Q: What chemical problem does this site on a copper-binding protein from Betaproteobacteria pose?

A: It combines a strand's exposed backbone, greasy methionines and a cluster of charges, so a binder must match hydrogen bonds, shape and electrostatics together. All complexes and binding outcomes here are computed, not measured.

Q: The target reads: MTFSLLAHRVGISLATLVCAASVFAQASAGLAQGEIRKVDKAAAKITIKHGDIPSIAMPPMTMVFGVKDAAWLENAKAGDKIRFDAVLEGGKYIVTRLEADR

The starting 82-residue minibinder reads: QPPSFEIIKFRNVRGNEYYGYLVNQNGTQILIFQMPDGELYAVPGVEVDEVPTFEEVLELLKKNDVMDEEEVEKYRKLYEAQ

Here is the predicted structure of the unmutated complex.
């Protein structure tokens, strides 16, 4: 990838990745929370703006995940509030449990 | 095995700094970018040879379905409002 060195002008304060590797993987209460930003049913992928995901030590961010069962995406849409689990498996981040957040 | 990380620092033409992070988690690399409002956006599995410009970061995030056009335009405007 080749990049231009001309950059836009905004300072970005240092954020540490140490934030929030917290820690307390308690049994049933540990689902991550998020909002679906995009669904790609053909590729079985889902873009989620999520809070902490302790099971894979992720702080809040927006990222694309695969899904364990593509049927879960049939009624999923951008804007949906969800609870979910994810794993890192085979070099891919995969949603393993997905439910509506009431 | 603990994750390792490397900080990628970007500068705009006025010398203001912003940051990305290359994180290795169990052999998987993930590239994380912090936007001007502090929000984090990540793309796994992408290698970067040189420090990207902010516009190139936005295009990468859009191309990988992490960010839609409305978000790209928001951050472009926020970045240019300096």
């Amino acid at each position: 990838m080749t990049f231009s060195l001309l950059a836009h002008r905004v300072g970005i304060s240092l954020a540490t990745l140490v934030c929030a590797a917290s820690v307390f993987a308690q049994a049933s209460a540990g689902l991550a929370q998020g909002e679906i930003r995009k669904v790609d049913k053909a590729a079985a992928k889902i873009t989620i703006k999520h809070g902490d995901i302790p099971s894979i030590a992720m702080p809040p961010m927006t990222m694309v995940f695969g899904v364990k069962d593509a049927a879960w995406l049939e009624n999923a849409k951008a804007g949906d509030k969800i609870r979910f689990d994810a794993v890192l498996e085979g070099g891919k981040y995969i949603v393993t449990r997905l439910e509506a957040d009431r | 095995q603990p994750p390792s990380f490397e900080i990628i620092k970007f500068r705009n033409v006025r010398g203001n700094e912003y940051y990305g992070y290359l994180v290795n988690q169990n052999g998987t690399q993930i590239l994380i970018f912090q936007m001007p409002d502090g929000e984090l956006y990540a793309v796994p599995g992408v290698e970067v040879d040189e420090v990207p410009t902010f516009e190139e970061v936005l295009e990468l995030l859009k191309k990988n379905d992490v960010m839609d056009e409305e978000e790209v335009e928001k951050y472009r405007k926020l970045y240019e409002a300096q």

How do they meet?

A: The binder's fourth strand pairs with the target's backbone at Thr62, between Met61 and Met63. Binder Asp65 and Glu71 form salt bridges with target Lys38 and Arg37.

Q: In the first round, how does Gln25Asp/Glu39Asp compare with the starting design?

A: Predicted binding is comparable. The binder's shorter Asp25 loses a hydrogen bond to target Ile56's backbone but keeps Leu88 and Tyr93, while its Asp39 still pairs with target Lys49. The start remains the working design.

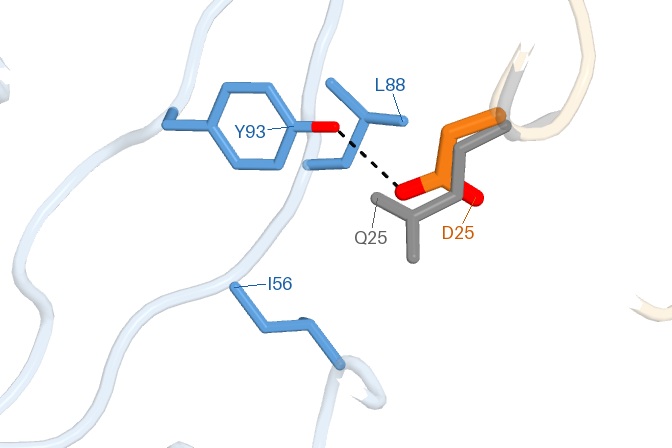
Gln25Asp near target Ile56, Leu88 and Tyr93, with the old side chain gray, the new orange and target residues blue. Only one of the repeated predictions is pictured each time, with dashes for its possible hydrogen bonds; the text counts only contacts that most of the models share.

Q: How is binding affected by Asp65Arg/Glu71Ala?

A: Very negatively in the prediction, with no reliable complex. The binder gives up the acids facing target Lys38 and Arg37, and its new arginine may repel that patch.

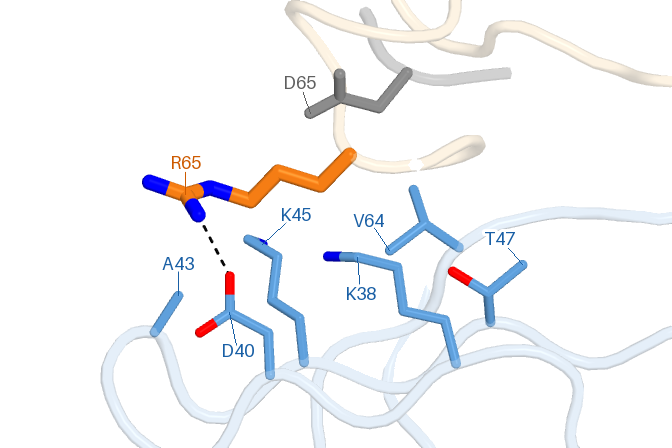
Asp65Arg near target Lys38, Asp40 and Thr47.

Q: How would you classify the effect of Gln1Ser/Ile7Glu?

A: Predicted binding increases, and this becomes the working design. Neither binder position had a steady contact, but Glu7, on the first strand, now forms a salt bridge with target Arg9. That may help, though the binder also repositions and Ser1 arrives with it.

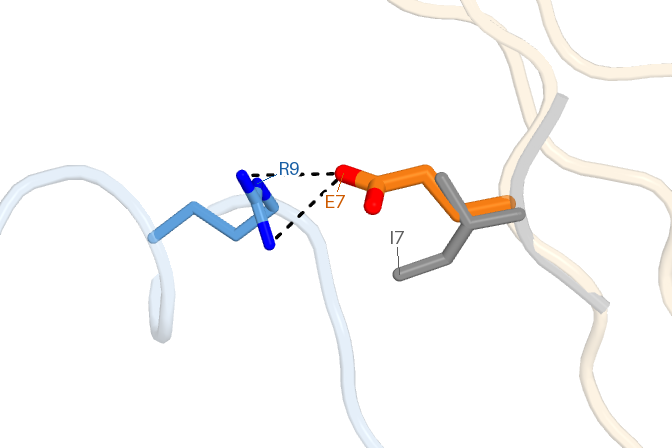
Ile7Glu beside target Arg9.

Q: How would binding shift with Thr28Ile/Ile32Trp/Asp65Leu?

A: It would likely weaken. On the binder's third strand, Ile28 keeps target Leu88 and Gly91, and Trp32 adds Pro59 to its Met61 contact. The loop's Leu65 cannot form the salt bridge with target Lys38, a plausible cost.

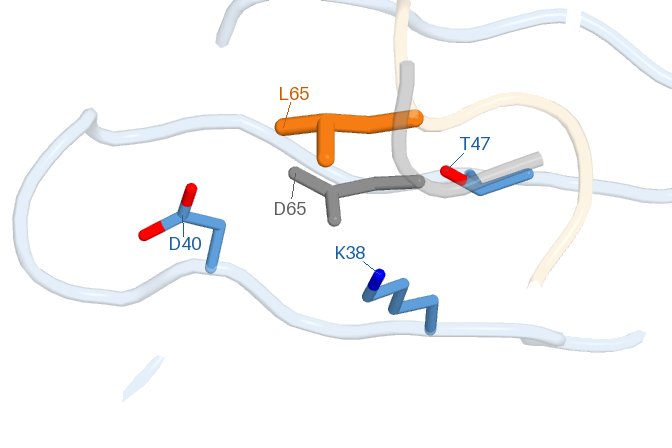
Asp65Leu near target Lys38, Asp40 and Thr47.

Q: Does Glu7Asp/Tyr19Trp/Leu40Ile make a better binder?

A: No, it is predicted to be worse. Binder positions 7 and 19 both lose target Arg9, while Ile40 retains target Met61 and the Thr62 backbone pairing. The lost contacts are suspects, but the edits cannot be separated.

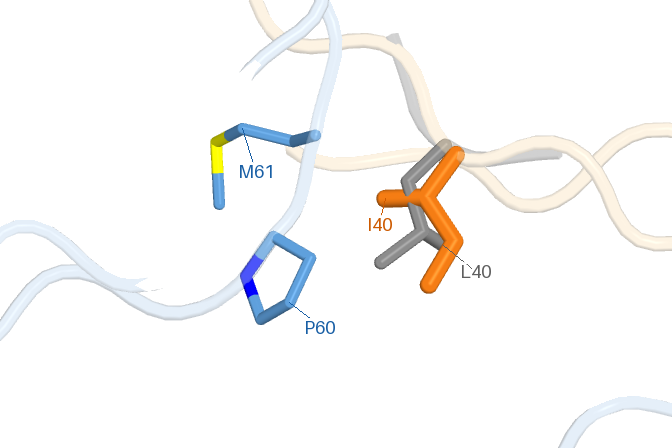
Leu40Ile beside target Pro60 and Met61.

Q: How does Phe5Tyr/Lys9Arg/Tyr41Phe compare with the working design?

A: Modelled binding is similar, so nothing is kept. Binder Tyr5 gains target Ile12 and Ser13, and the binder's Arg9 finds no steady partner. Its Phe41 rests against target Thr62 as tyrosine did, suggesting the hydroxyl is dispensable.

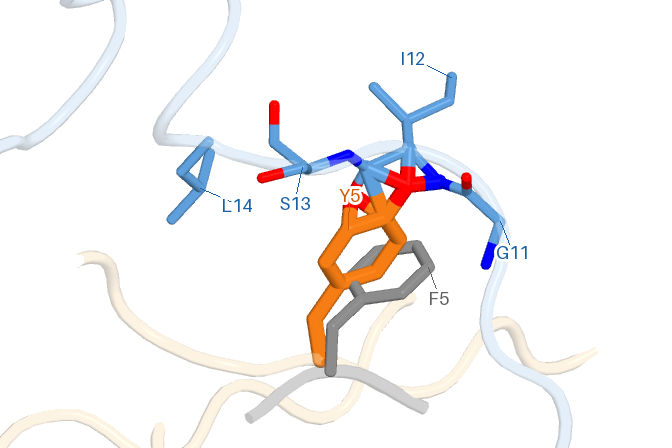
Phe5Tyr near target Ile12, Ser13 and Leu14.

Q: What does Glu7Ile/Tyr19Phe do to binding?

A: Little in the prediction, and the working design stands. Both binder positions again let go of target Arg9. This weakens the idea that the salt bridge explains the earlier gain, or its absence the later loss.

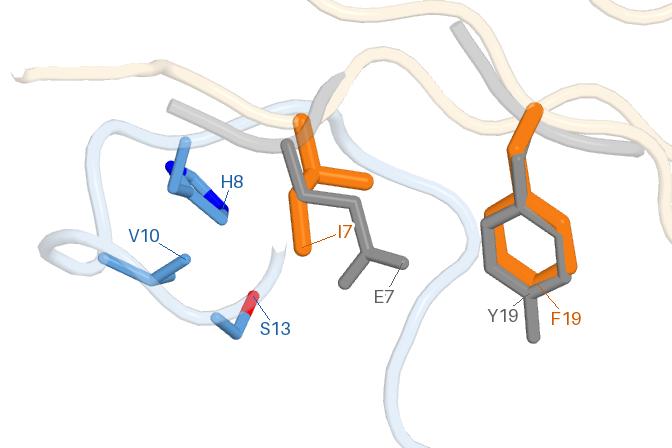
Glu7Ile/Tyr19Phe near target His8, Val10 and Ser13.

Q: Is binding increased, decreased or unchanged by Leu40Pro/Tyr41Phe/Asp65Asn?

A: The models say decreased. Binder Asn65 hydrogen-bonds to target Lys38 but lacks the charge for a salt bridge. Binder Pro40 keeps its contacts, though proline generally suits strands poorly. Either could matter more than the previously tolerated Phe41.

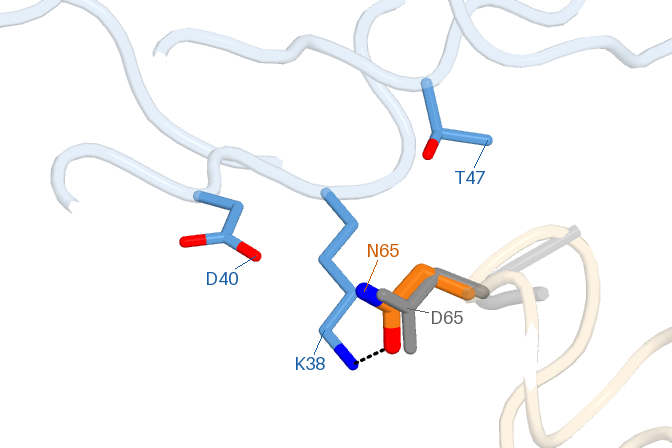
Asp65Asn near target Lys38, Asp40 and Thr47.

Q: What if the binder took on Tyr19Asp/Gln25Val/Val66Lys?

A: Binding would probably weaken greatly, and no dependable complex emerges. Binder Val25 cannot make glutamine's hydrogen bonds to target Ile56 and Tyr93, Lys66 puts charge where valine met target Thr62, and Asp19 removes a ring from the second strand. Any could contribute.

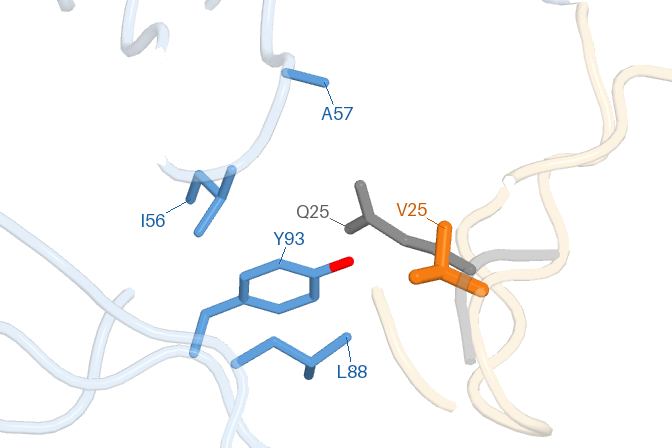
Gln25Val laid onto the earlier pose, near target Ile56, Leu88 and Tyr93.

Q: Is the binder better with Phe5Ala/Ile32Met/Asn64Leu?

A: No, it is predicted to be no different, and the edits are dropped. Binder Met32 covers target Met61 as isoleucine did, apparently an even hydrophobic trade. The other positions have little contact before or after.

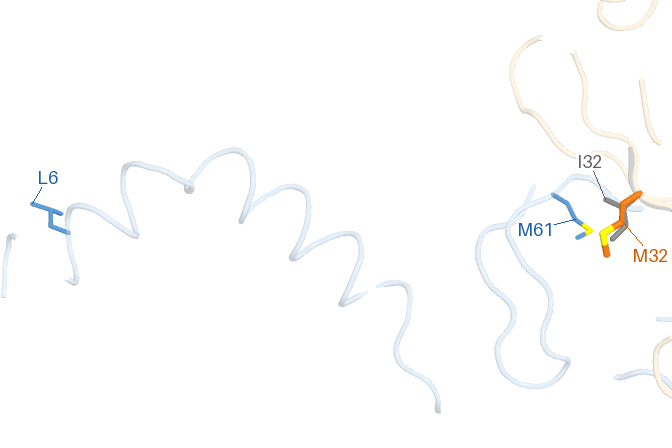
Ile32Met near target Leu6 and Met61.

Q: How does Glu7Asp/Ile32Phe/Ala42Phe measure up?

A: It is expected to bind worse. Both new rings reach target Met58, but binder Thr28, Ile30 and Pro44 lose target Leu88, Tyr93 and Met63 respectively, and Asp7 loses target Arg9. Bulk at the center may displace the surrounding contacts.

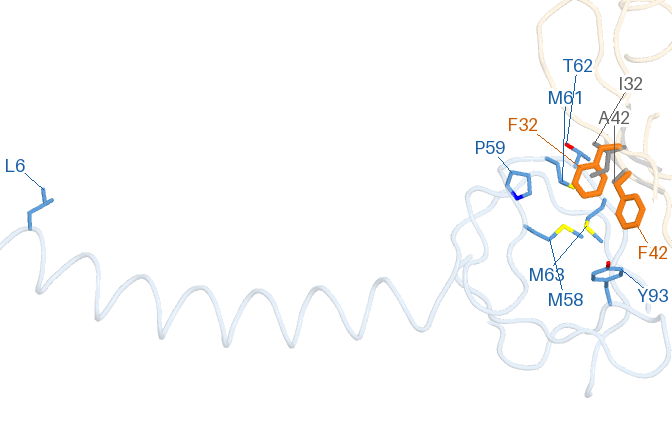
Ala42Phe/Ile32Phe among target Met58, Met61, Met63 and Tyr93.

Q: How is binding affected by Glu7Gln/Ala42Val/Asp65Tyr?

A: The predicted effect is strongly negative, leaving no trustworthy arrangement to inspect. The binder loses the charges facing target Arg9 and Lys38, and valine may crowd the spot where its alanine met target Met63.

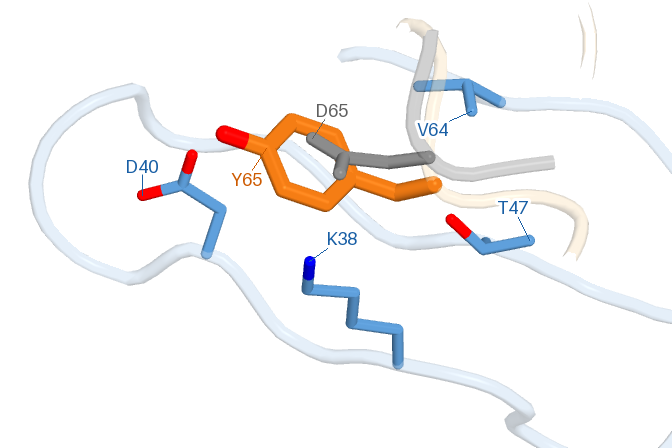
Asp65Tyr laid onto the earlier pose, near target Lys38, Asp40 and Thr47.

Q: Where would you class Tyr41Gln/Asp65Glu/Glu71Arg?

A: As a large predicted decrease. Binder Arg71, on the second helix, pairs with target Asp40 instead of Arg37, and Glu65 leaves Lys38 despite keeping its charge. Binder Gln41 and Ala42 lose their hold on target Thr62, suggesting the strand pairing has slipped.

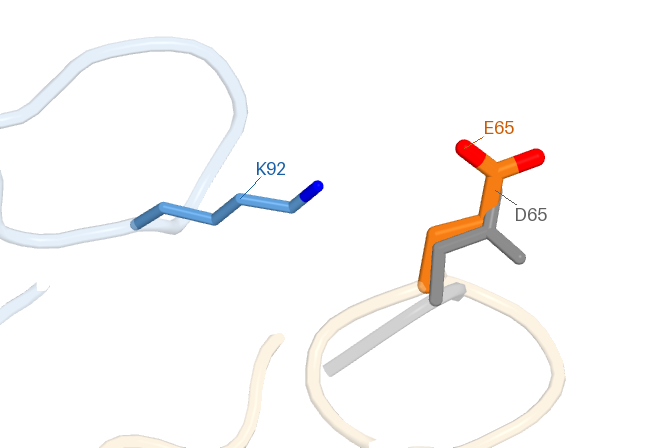
Asp65Glu, with the old binder overlaid on the new pose, near target Lys92.

Q: Which way would Asn26Ser/Glu39Lys/Ala42Leu move binding?

A: Probably far down, with no credible complex. Binder Lys39 brings positive charge near target Lys49, and Leu42 may crowd target Met63. The replaced Asn26 only grazed target Leu88.

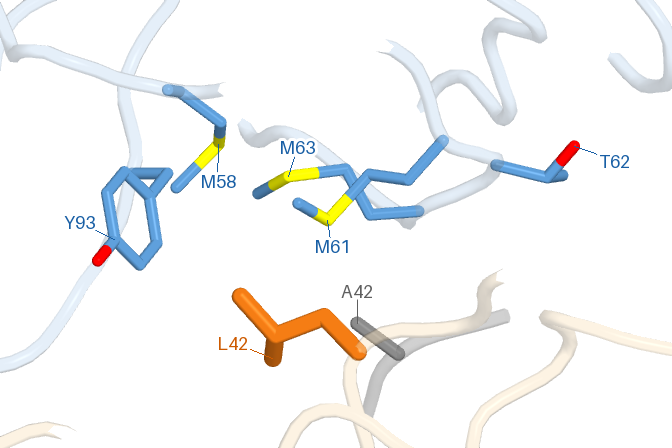
Ala42Leu near target Met61, Thr62 and Met63.

Q: Does Thr28Arg/Pro44Thr/Val66Ile improve the binder?

A: No, predicted binding is worse. Binder Arg28 hydrogen-bonds to target Gly91 but leaves Leu88, Thr44 loses target Met63, and Gln25 releases target Ile56. Binder Ile66 still meets target Thr62, so the trouble may lie with the other edits.

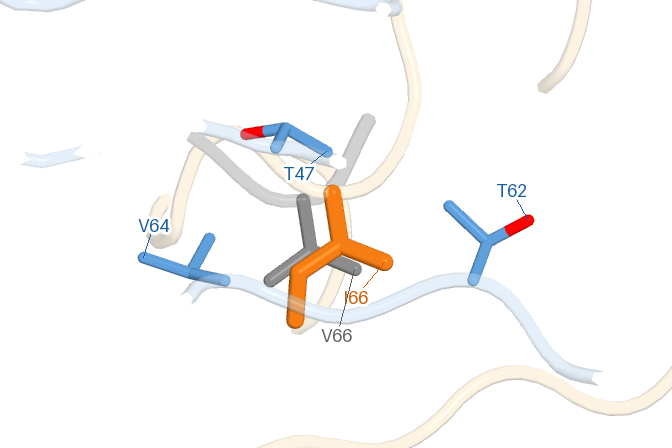
Val66Ile near target Thr47, Thr62 and Val64.

Q: How does Glu7Arg/Ala42Val/Asp68Thr compare?

A: It binds far worse in the models. Binder Val42 keeps the backbone pairing but touches target Met61 instead of Met63, which binder Pro44 also loses. Binder Arg7 loses target Arg9, and Thr68 merely brushes target Arg37. Crowding by valine is again plausible.

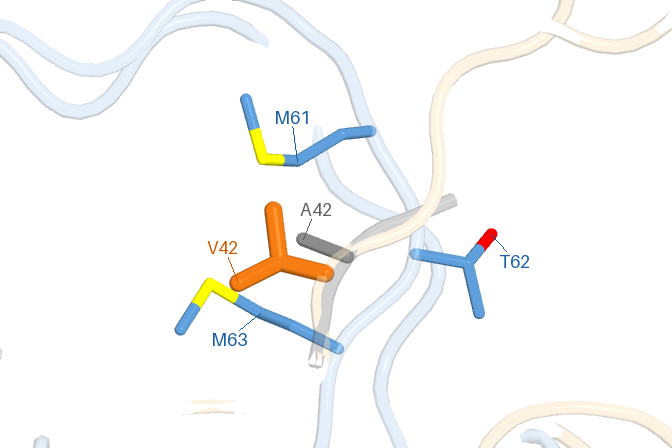
Ala42Val near target Met61, Thr62 and Met63.

Q: What effect does Thr28Val/Tyr41Leu/Val66Tyr have?

A: A negative one, as predicted. Binder Val28 and Leu41 keep their partners, and Tyr66 adds hydrogen bonds to the target backbone at Thr62 and Val64. But binder Asp65 loses target Thr47 and Glu71 loses Arg37, so the large ring may disturb its neighbors.

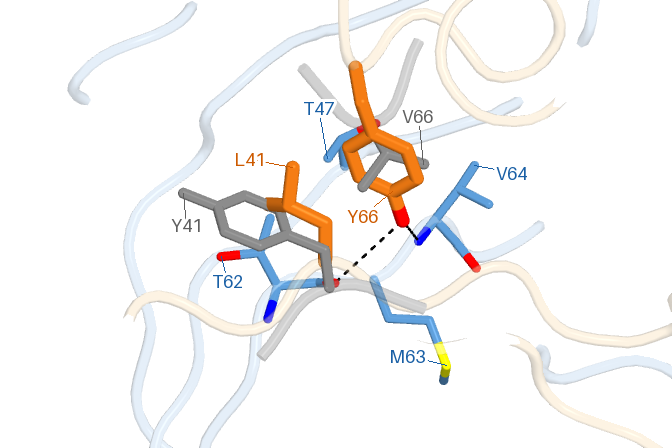
Val66Tyr/Tyr41Leu near target Thr47, Thr62, Met63 and Val64.

Q: How would you classify Gln34Glu/Tyr41Phe/Pro44Gln?

A: Predicted binding increases, making this the working design. Binder Gln44 gives up target Met63, keeps Tyr93 and adds a hydrogen bond to Val64's backbone, possibly securing the fourth strand. Binder Phe41 keeps target Thr62 and Glu34 has no steady partner. Gln44 is the likeliest contributor, though it is not isolated.

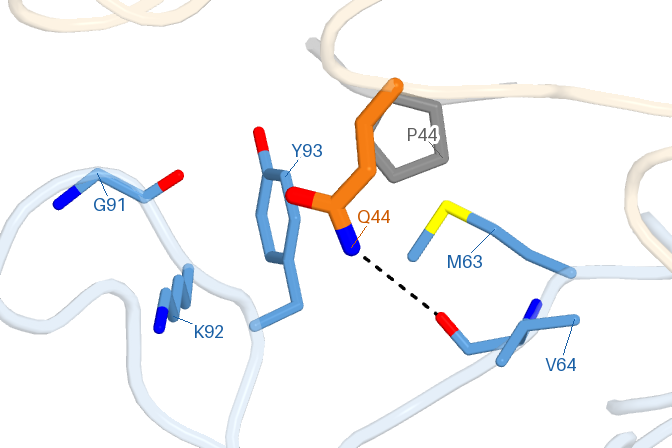
Pro44Gln near target Met63, Val64 and Tyr93.

Q: How would binding shift with Pro3Ile/Phe5Tyr/Asn64Arg?

A: It would probably not shift, so the working design stays. Binder Tyr5 gains target Phe3, while Ile3 and Arg64 only skim target Ala57 and Val64. These peripheral contacts seem to add little.

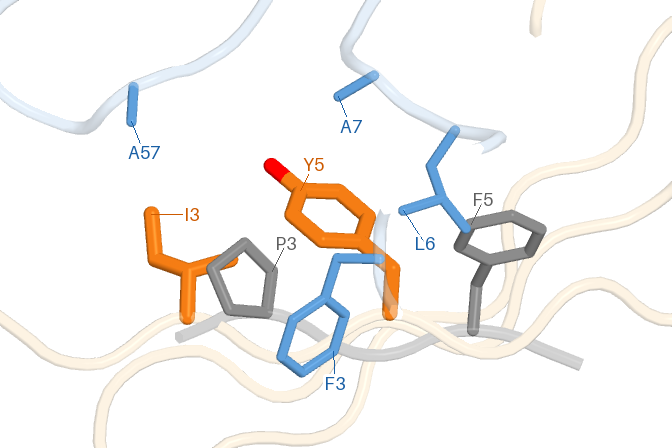
Phe5Tyr/Pro3Ile near target Phe3 and Ala57.

Q: Which design comes out best?

A: The one carrying Gln1Ser/Ile7Glu and Gln34Glu/Tyr41Phe/Pro44Gln, which has a confidently modelled interface and is predicted to bind better than the start. It reads: SPPSFEEIKFRNVRGNEYYGYLVNQNGTQILIFEMPDGELFAVQGVEVDEVPTFEEVLELLKKNDVMDEEEVEKYRKLYEAQ

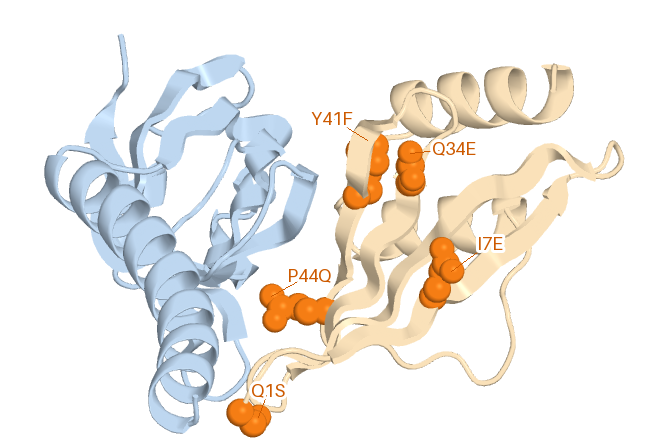
The final complex, with the target pale blue, the binder pale orange and changed side chains as orange spheres.

Q: What does this target want from a binder?

A: The predictions favor backbone pairing of binder Leu40 and Ala42 with target Thr62, with position 42 kept small against target Met63. They favor moderate hydrophobic side chains at binder 32 and 40 for target Met61, and an aromatic ring at 41 and compact Val66 for Thr62. Binder Gln25 and Gln44 supply hydrogen bonds to the target backbone, while Thr28 and Ile30 cover target Leu88 and Tyr93.

They also favor acids at binder 39, 65 and 71, facing target Lys49, Lys38 and Arg37, with aspartate specifically at 65. Every design that replaces Asp65 or enlarges Ala42 fares worse, although always alongside other edits. The models argue against positive charge at those acidic positions, and against adding bulk merely to gain contacts.